Designing a nanobody against sulfurtransferase TusA

The target is sulfurtransferase TusA from Alphaproteobacteria: MQKQLFDFTGLKCPLPVLKARRALKSMAIGQLAEITADDPAAPIDFQHFCETSGHMLEQQSEQDGLFTFLIRKSNE

The starting nanobody, numbered sequentially rather than by an antibody scheme, is: QVQLVESGGGLVQAGGSLRLSCAASRSVSNIHLMGWYRQAPGKQRELVADITTDGITEYADSVKGRFTIARDNAKNTAYLQMNSLKPEDTAVYYCNAELGGYIYEDLWGQGTQVTVSS

Computed backbone of the complex, before any changes:
Amino acid sequence: MQKQLFDFTGLKCPLPVLKARRALKSMAIGQLAEITADDPAAPIDFQHFCETSGHMLEQQSEQDGLFTFLIRKSNE
Amino acid sequence: QVQLVESGGGLVQAGGSLRLSCAASRSVSNIHLMGWYRQAPGKQRELVADITTDGITEYADSVKGRFTIARDNAKNTAYLQMNSLKPEDTAVYYCNAELGGYIYEDLWGQGTQVTVSS
């Protein structure tokens, strides 16, 4: 199963999470989303989103103000 | 409670145009993302277009260049202009709004039928 890529740079809180929420709705359980964002709030927002939704935040990283989140569709 | 109310659907010949409207039944703060999904018989519901509060748009590849989404933030209303309609556009069109806040949730419209005859 391929990783799906989503570029949410240029979007401010809460839009990166809202867009991710929409993207994950159309994904099958077990699929992986790679999400990029540059809003400084993104790490906190995605941690909260994954905790409340039940999707797994498998990895996050930052380079030069660009955040990358690996989120596994883990819930219905 | 708050509902999204859709209008503008109907029957149209191929090549024609329709304009869908979607308004919140009451004032709702924090509608950050509004959009349209569609579901054709026997198919999964798919995102057609969405638009942010700041006017940033996204479109499904199948409708790019033919459909235009817009919103009026003061009226909490989104519009979908559908031009050059094809029989493949036949579906029930659903308005959706994503709310921001501590709990992420969304609102759905009841759906409006769009039928494009060949």

All structures and binding effects here come from computation, not from measurement.

1. Say we engineer His32→Val + Leu33→Trp + Gly100→Met into the starting binder, our first template. In CDR1, His32 rests on target Pro14 and Leu18, and Leu33 on target Leu18, Lys19 and Arg22; Gly100 in CDR3 only grazes the target. Gain, loss, or no real change in binding? A predicted loss. The variant has no reliable placement on the target. Tryptophan may crowd the interface, but any of the edits could be responsible.

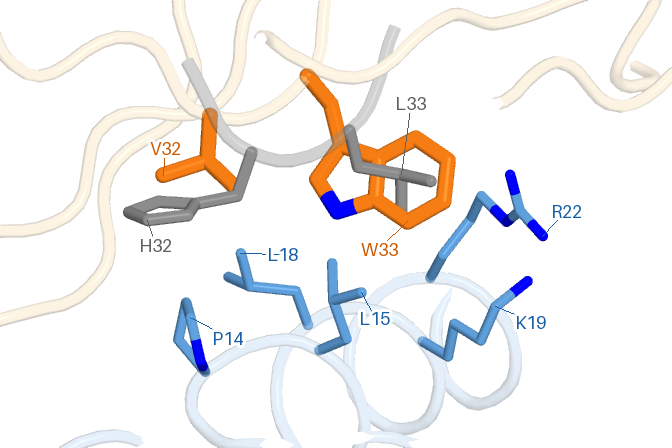
Leu33→Trp and His32→Val near target Leu18, Lys19 and Arg22, with old side chains gray, new ones orange and target residues blue. These views use one predicted model apiece and draw its polar contacts as dashes; the description keeps to bonds found in a majority of the models.

2. What would you expect if Asp50→Glu were applied to the binder's CDR2, where Asp50 forms salt bridges with target Lys19 and Arg22? Expect weaker binding, likely. The model finds no convincing complex. The charge is unchanged, so the extra methylene may misplace the carboxylate in this template.

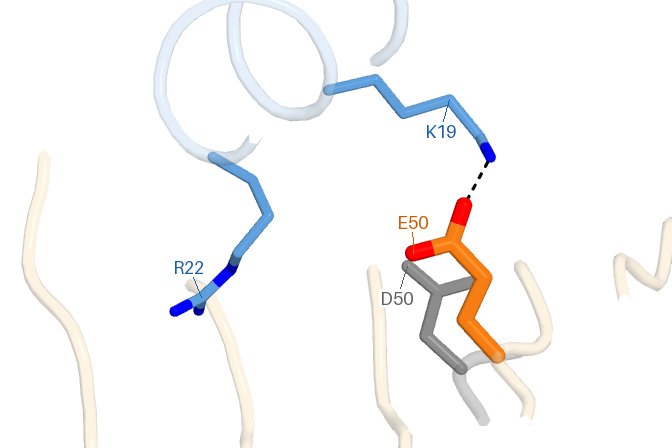
Asp50→Glu beside target Lys19 and Arg22.

3. Binder Met34 brushes target Arg22, and Thr52 lies on target Leu15. Glu98 in CDR3 touches target Leu18 and forms salt bridges with Arg21, Arg22 and Lys25. Is Met34→Trp + Thr52→Ser + Glu98→Ile harmful or helpful to the complex? Very helpful, by prediction, and this variant becomes the template. Ile98 gives up the salt bridges but packs against target Leu18, Ser52 stays on Leu15, and Trp34 makes no consistent contact. Binder Ile56 now reaches target Leu15, Glu58 pairs with Arg22, and Tyr104 gains a backbone hydrogen bond to Arg21, while Leu33 and Asp50 lose some packing. A hydrophobic neighbor may suit target Leu18 better than a partly buried charge, though no edit is tested alone.

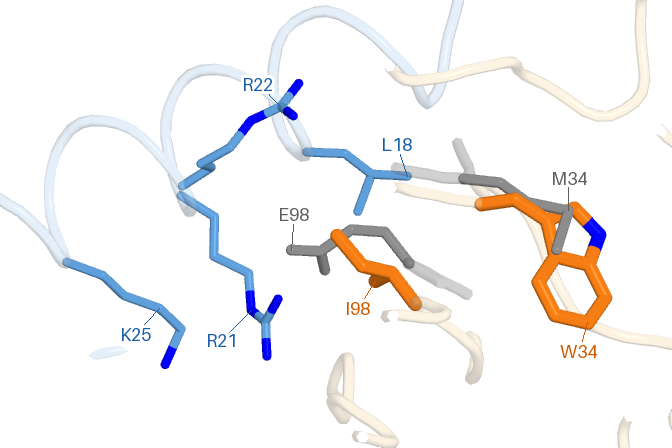
Glu98→Ile and Met34→Trp with target Leu18, Arg21, Arg22 and Lys25.

4. Say we introduce Leu33→Ile + Tyr104→Phe. Binder Leu33 touches target Leu18, while Tyr104 in CDR3 covers target Val17, Leu18 and Arg21. Does binding gain, lose or hold? It loses, in the prediction. Ile33 reaches target Leu15 as well as Leu18, and binder Ile56 adds target Leu11. Phe104 keeps the packing but lacks the backbone hydrogen bond to Arg21, which may outweigh those additions.

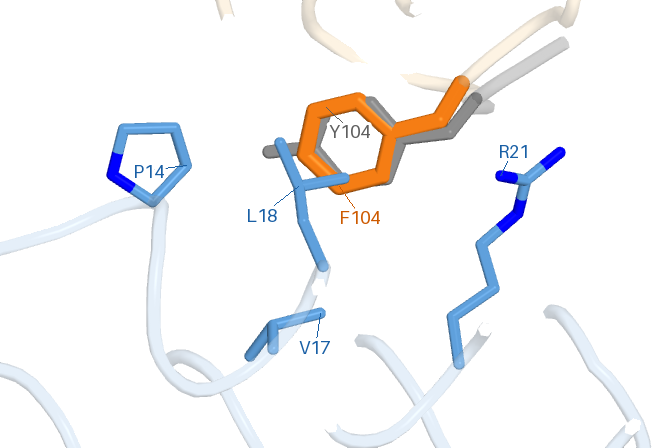
Tyr104→Phe among target Pro14, Val17, Leu18 and Arg21.

5. What would you expect from Asp50→Tyr + Tyr104→Lys, replacing the acid paired with target Lys19 and Arg22 and the ring lying on target Val17, Leu18 and Arg21? Expect much weaker binding. No dependable binding mode emerges. Removing a negative charge and adding a positive one probably works against this basic helix.

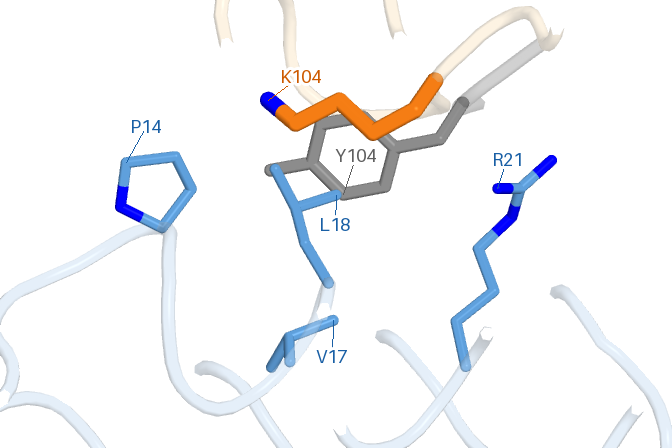
Tyr104→Lys, overlaid on the template's pose, near target Val17, Leu18 and Arg21.

6. Is Asp50→Glu + Tyr104→Trp, changing the same acid and the same ring, harmful or helpful? Helpful, the model predicts, and both edits enter the template. Glu50 keeps both salt bridges. Trp104 packs on target Pro14, Leu18 and Arg21, trading Val17 for Pro14, and retains the backbone hydrogen bond. Target Arg22 loses its salt bridge with binder Glu58 but gains packing from Leu33 and hydrogen bonds from Trp34 (a backbone bond) and framework Tyr37. Since Asp50→Glu alone was unfavorable earlier, either the broader indole drives the gain or glutamate suits the altered surroundings.

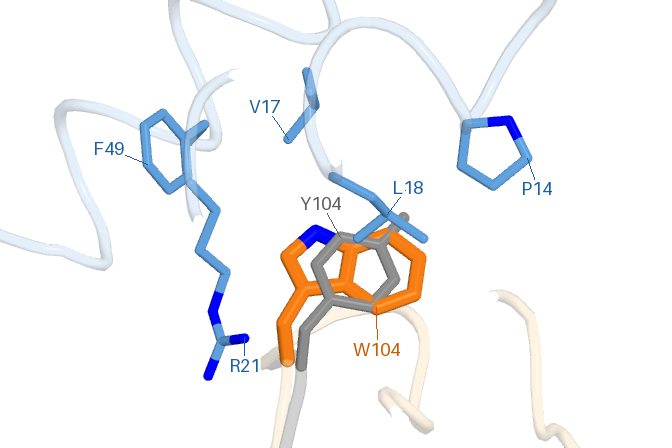
Tyr104→Trp with target Pro14, Val17, Leu18, Arg21 and Phe49.

7. Say we make Glu58→Asp in CDR2, where binder Glu58 forms a salt bridge with target Lys19. Gain, loss, or no real change? A computed gain, giving a new template. Asp58 makes the same salt bridge, so the contacts do not explain the improvement. A shorter side chain might give up less flexibility on binding.

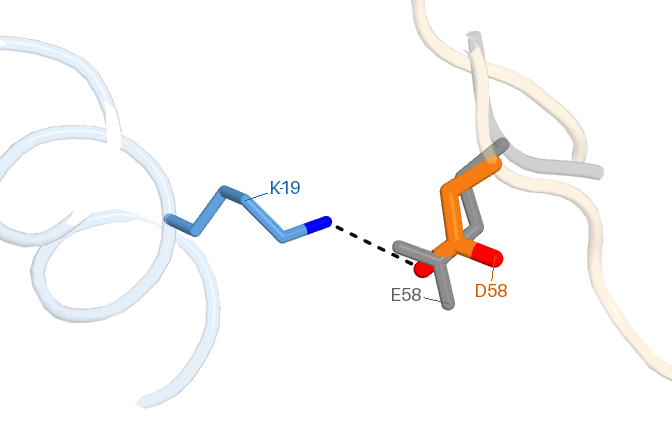
Glu58→Asp beside target Lys19.

8. Binder Tyr102 makes a backbone hydrogen bond to target His48, and Trp104 spans target Pro14, Leu18 and Arg21. What would you expect from Tyr102→Leu + Trp104→Met? Expect far weaker binding. Leu102 has no lasting contact, Met104 loses Pro14 and the hydrogen bond to Arg21, and binder Ile103 leaves target Thr52. The aromatic rings may be what seats this stretch of CDR3.

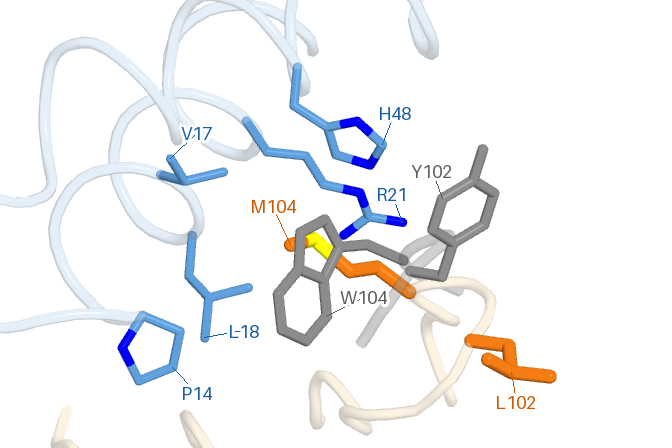
Trp104→Met and Tyr102→Leu with target Pro14, Leu18, Arg21 and His48.

9. In the template's CDR3, Ile98 touches target Leu18 and Arg22, and Ile103 touches target Thr52. Is Ile98→Leu + Ile103→Phe harmful or helpful? Very harmful, as modelled. The binder's position becomes uncertain. Both sites stay hydrophobic, which suggests that shape matters at one or both.

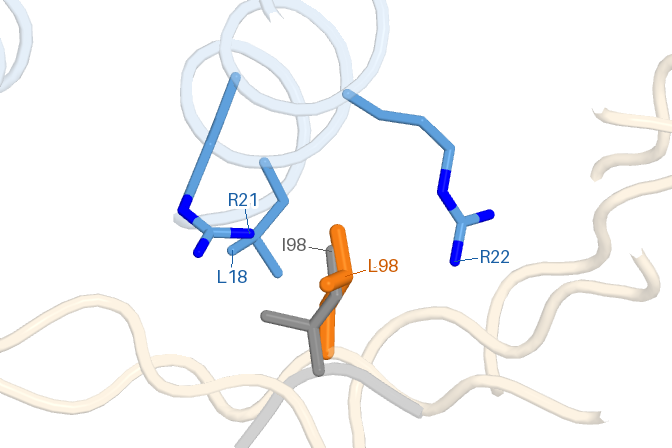
Ile98→Leu near target Leu18, Arg21 and Arg22.

10. Say we engineer in Leu33→Phe + Glu50→Gln + Glu105→Val. Binder Leu33 now nestles against target Leu15, Leu18 and Arg22, Glu50 pairs with target Lys19 and Arg22, and Glu105 skims target Arg21. Gain, loss, or no real change? A large predicted loss, with no trustworthy complex. Glutamine can hydrogen-bond but cannot form salt bridges, and shedding acids while enlarging residue 33 may disturb both charge and fit.

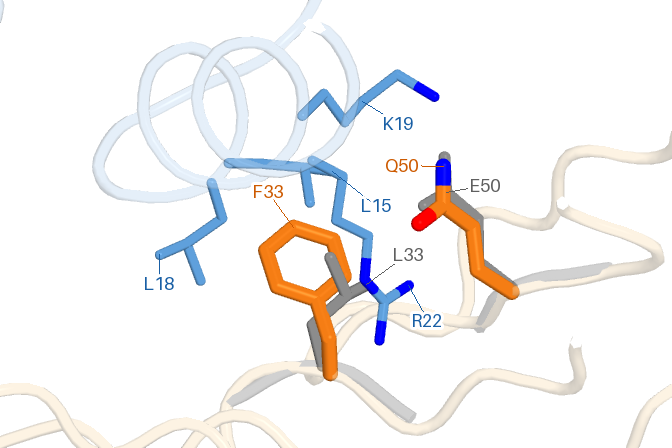
Leu33→Phe and Glu50→Gln, superimposed on the template's pose, with target Leu15, Leu18, Lys19 and Arg22.

11. What would you expect if Ile103→Phe alone were applied to the binder residue resting on target Thr52? Expect much weaker binding. Phe103 holds no stable contact, and binder Ile56 slips off target Leu15. The ring may fit poorly enough to shift the binder. This edit could account for the loss in variant 9, leaving the effect of Ile98→Leu unknown.

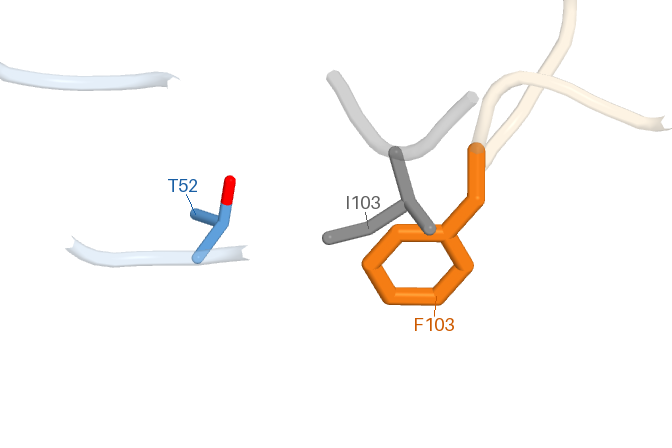
Ile103→Phe beside target Thr52.

12. Is Leu33→Lys + Ser52→Gly harmful or helpful, given that both binder residues touch target Leu15 and Leu33 also meets target Leu18 and Arg22? Strongly harmful, by computation. The model cannot settle on a placement. Lysine likely brings an unwelcome positive charge near Arg22, while glycine removes a side chain from beside Leu15.

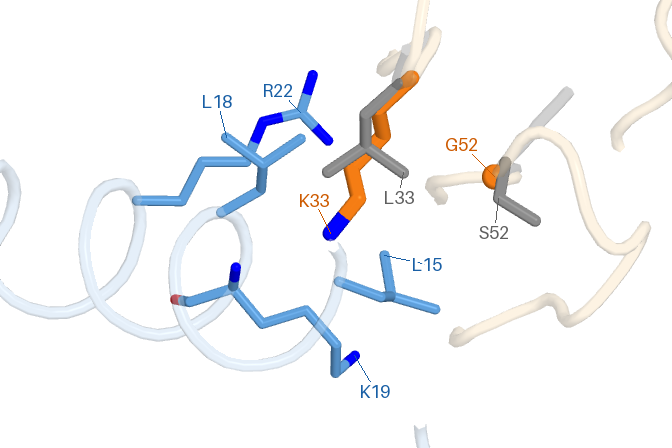
Leu33→Lys and Ser52→Gly, laid onto the template's pose, with target Leu15, Leu18, Lys19 and Arg22.

13. Say we try Glu50→Tyr + Trp104→Ile, replacing the partner of target Lys19 and Arg22 and the indole over target Pro14, Leu18 and Arg21. Does binding gain, lose or hold? It is predicted to fall sharply, and no credible complex forms. Tyrosine lacks the charge, and isoleucine probably covers too little of the helix.

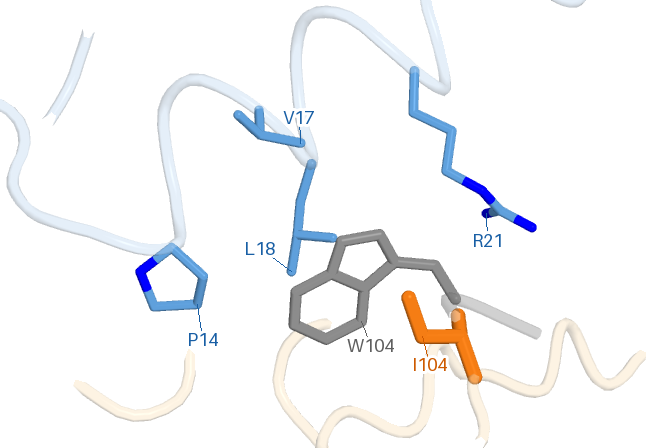
Trp104→Ile, overlaid on the template's pose, near target Pro14, Leu18 and Arg21.

14. Asp106 in the binder's CDR3 forms salt bridges with target Arg21 and Lys25. What would you expect from Asp106→Glu? Expect far weaker binding. The docking is left in doubt despite the preserved charge, suggesting that these salt bridges, or the loop's shape, depend on aspartate's shorter reach.

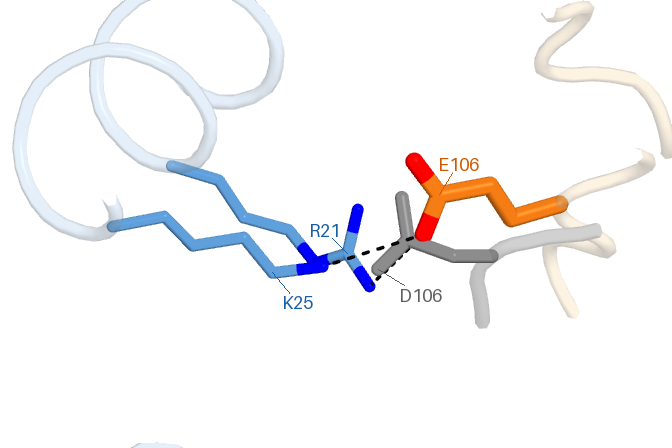
Asp106→Glu beside target Arg21 and Lys25.

15. Binder Leu33 packs against target Leu15, Leu18 and Arg22, Glu50 pairs with target Lys19 and Arg22, and Ile56 in CDR2 covers target Leu11 and Leu15. Is Leu33→Tyr + Glu50→Thr + Ile56→Asn harmful or helpful? Very harmful, in the prediction, with no clear bound arrangement. Added bulk, lost charge and a polar group against leucines are all plausible causes.

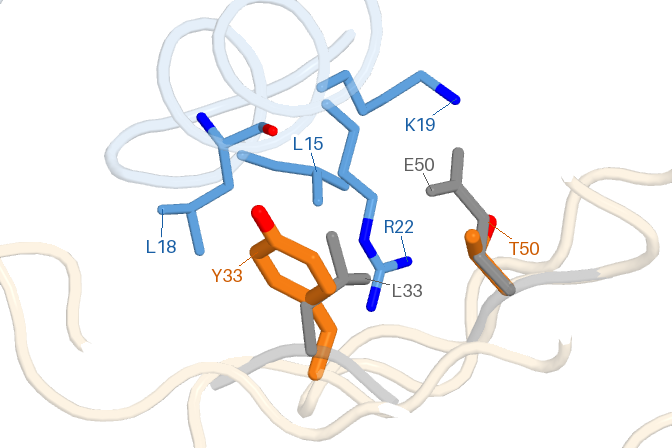
Leu33→Tyr and Glu50→Thr, superimposed on the template's pose, with target Leu15, Leu18, Lys19 and Arg22.

16. Say we put Asp106→Pro into the binder, at the site paired with target Arg21 and Lys25. Gain, loss, or no real change? A large computed loss. The variant again lacks a reliable placement. Proline removes the charge and constrains the backbone; together with the glutamate result, this suggests a need for aspartate's geometry as well as its acidity.

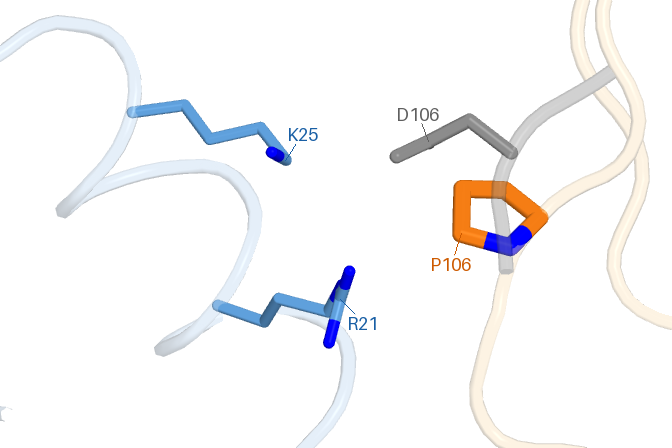
Asp106→Pro beside target Arg21 and Lys25.

17. What would you expect from Glu50→Asp + Ile56→Arg + Trp104→Tyr? Binder Glu50 pairs with target Lys19 and Arg22, Ile56 covers target Leu11 and Leu15, and Trp104 lies on target Pro14, Leu18 and Arg21. Expect much weaker binding. Asp50 keeps both salt bridges and Tyr104 swaps Pro14 for Val17, while Arg56 retains only Leu11. Target Arg22 gains packing from binder Leu47 but loses its contacts with Leu33, Trp34 and Asn96. Undoing the edits of variant 6 probably contributes, as may placing a charge on the leucine patch.

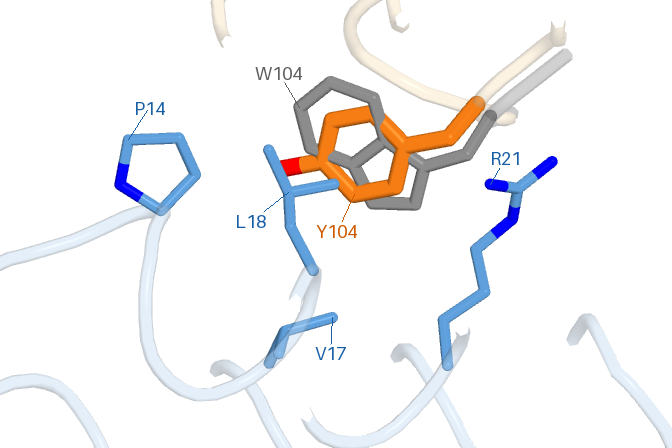
Trp104→Tyr among target Pro14, Val17, Leu18 and Arg21.

The best design is variant 7, carrying Met34→Trp + Asp50→Glu + Thr52→Ser + Glu58→Asp + Glu98→Ile + Tyr104→Trp. It is predicted to bind far better than the starting nanobody, with a confidently modelled interface: QVQLVESGGGLVQAGGSLRLSCAASRSVSNIHLWGWYRQAPGKQRELVAEISTDGITDYADSVKGRFTIARDNAKNTAYLQMNSLKPEDTAVYYCNAILGGYIWEDLWGQGTQVTVSS

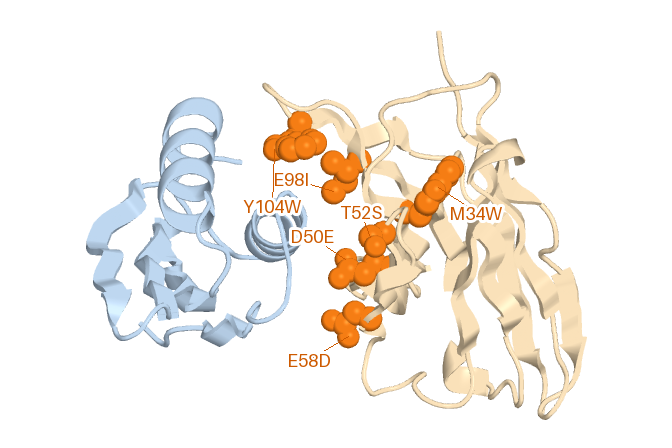
The final complex, with the target pale blue, the binder pale orange and side chains that differ from the start as orange spheres.

The predictions favor a binder that covers the target's exposed hydrophobic patch and meets the neighboring positive charges with well-placed acids. For packing, they favor binder Leu33 and Ile98 against target Leu18 and Arg22, Ser52 and Ile56 against target Leu15, and a large aromatic, Trp104, across target Pro14, Leu18 and Arg21. Binder Tyr102 and Ile103 extend the interface to target His48 and Thr52.

For charge, they favor binder Glu50 with target Lys19 and Arg22 (in the company of Trp104), Asp58 with target Lys19, and Asp106 with target Arg21 and Lys25. Binder Trp34, Tyr37 and Asn96 add hydrogen bonds to target Arg22. Length matters even between acids, and more salt bridges are not always better, as the variant replacing Glu98 suggests.

The clearest things to avoid in the binder, predicted from single edits, are phenylalanine at 103 and glutamate or proline at 106. Combined edits also argue, less directly, against aromatics at 33, uncharged residues at 50, non-aromatic residues at 104, and positive charges at 33, 56 or 104.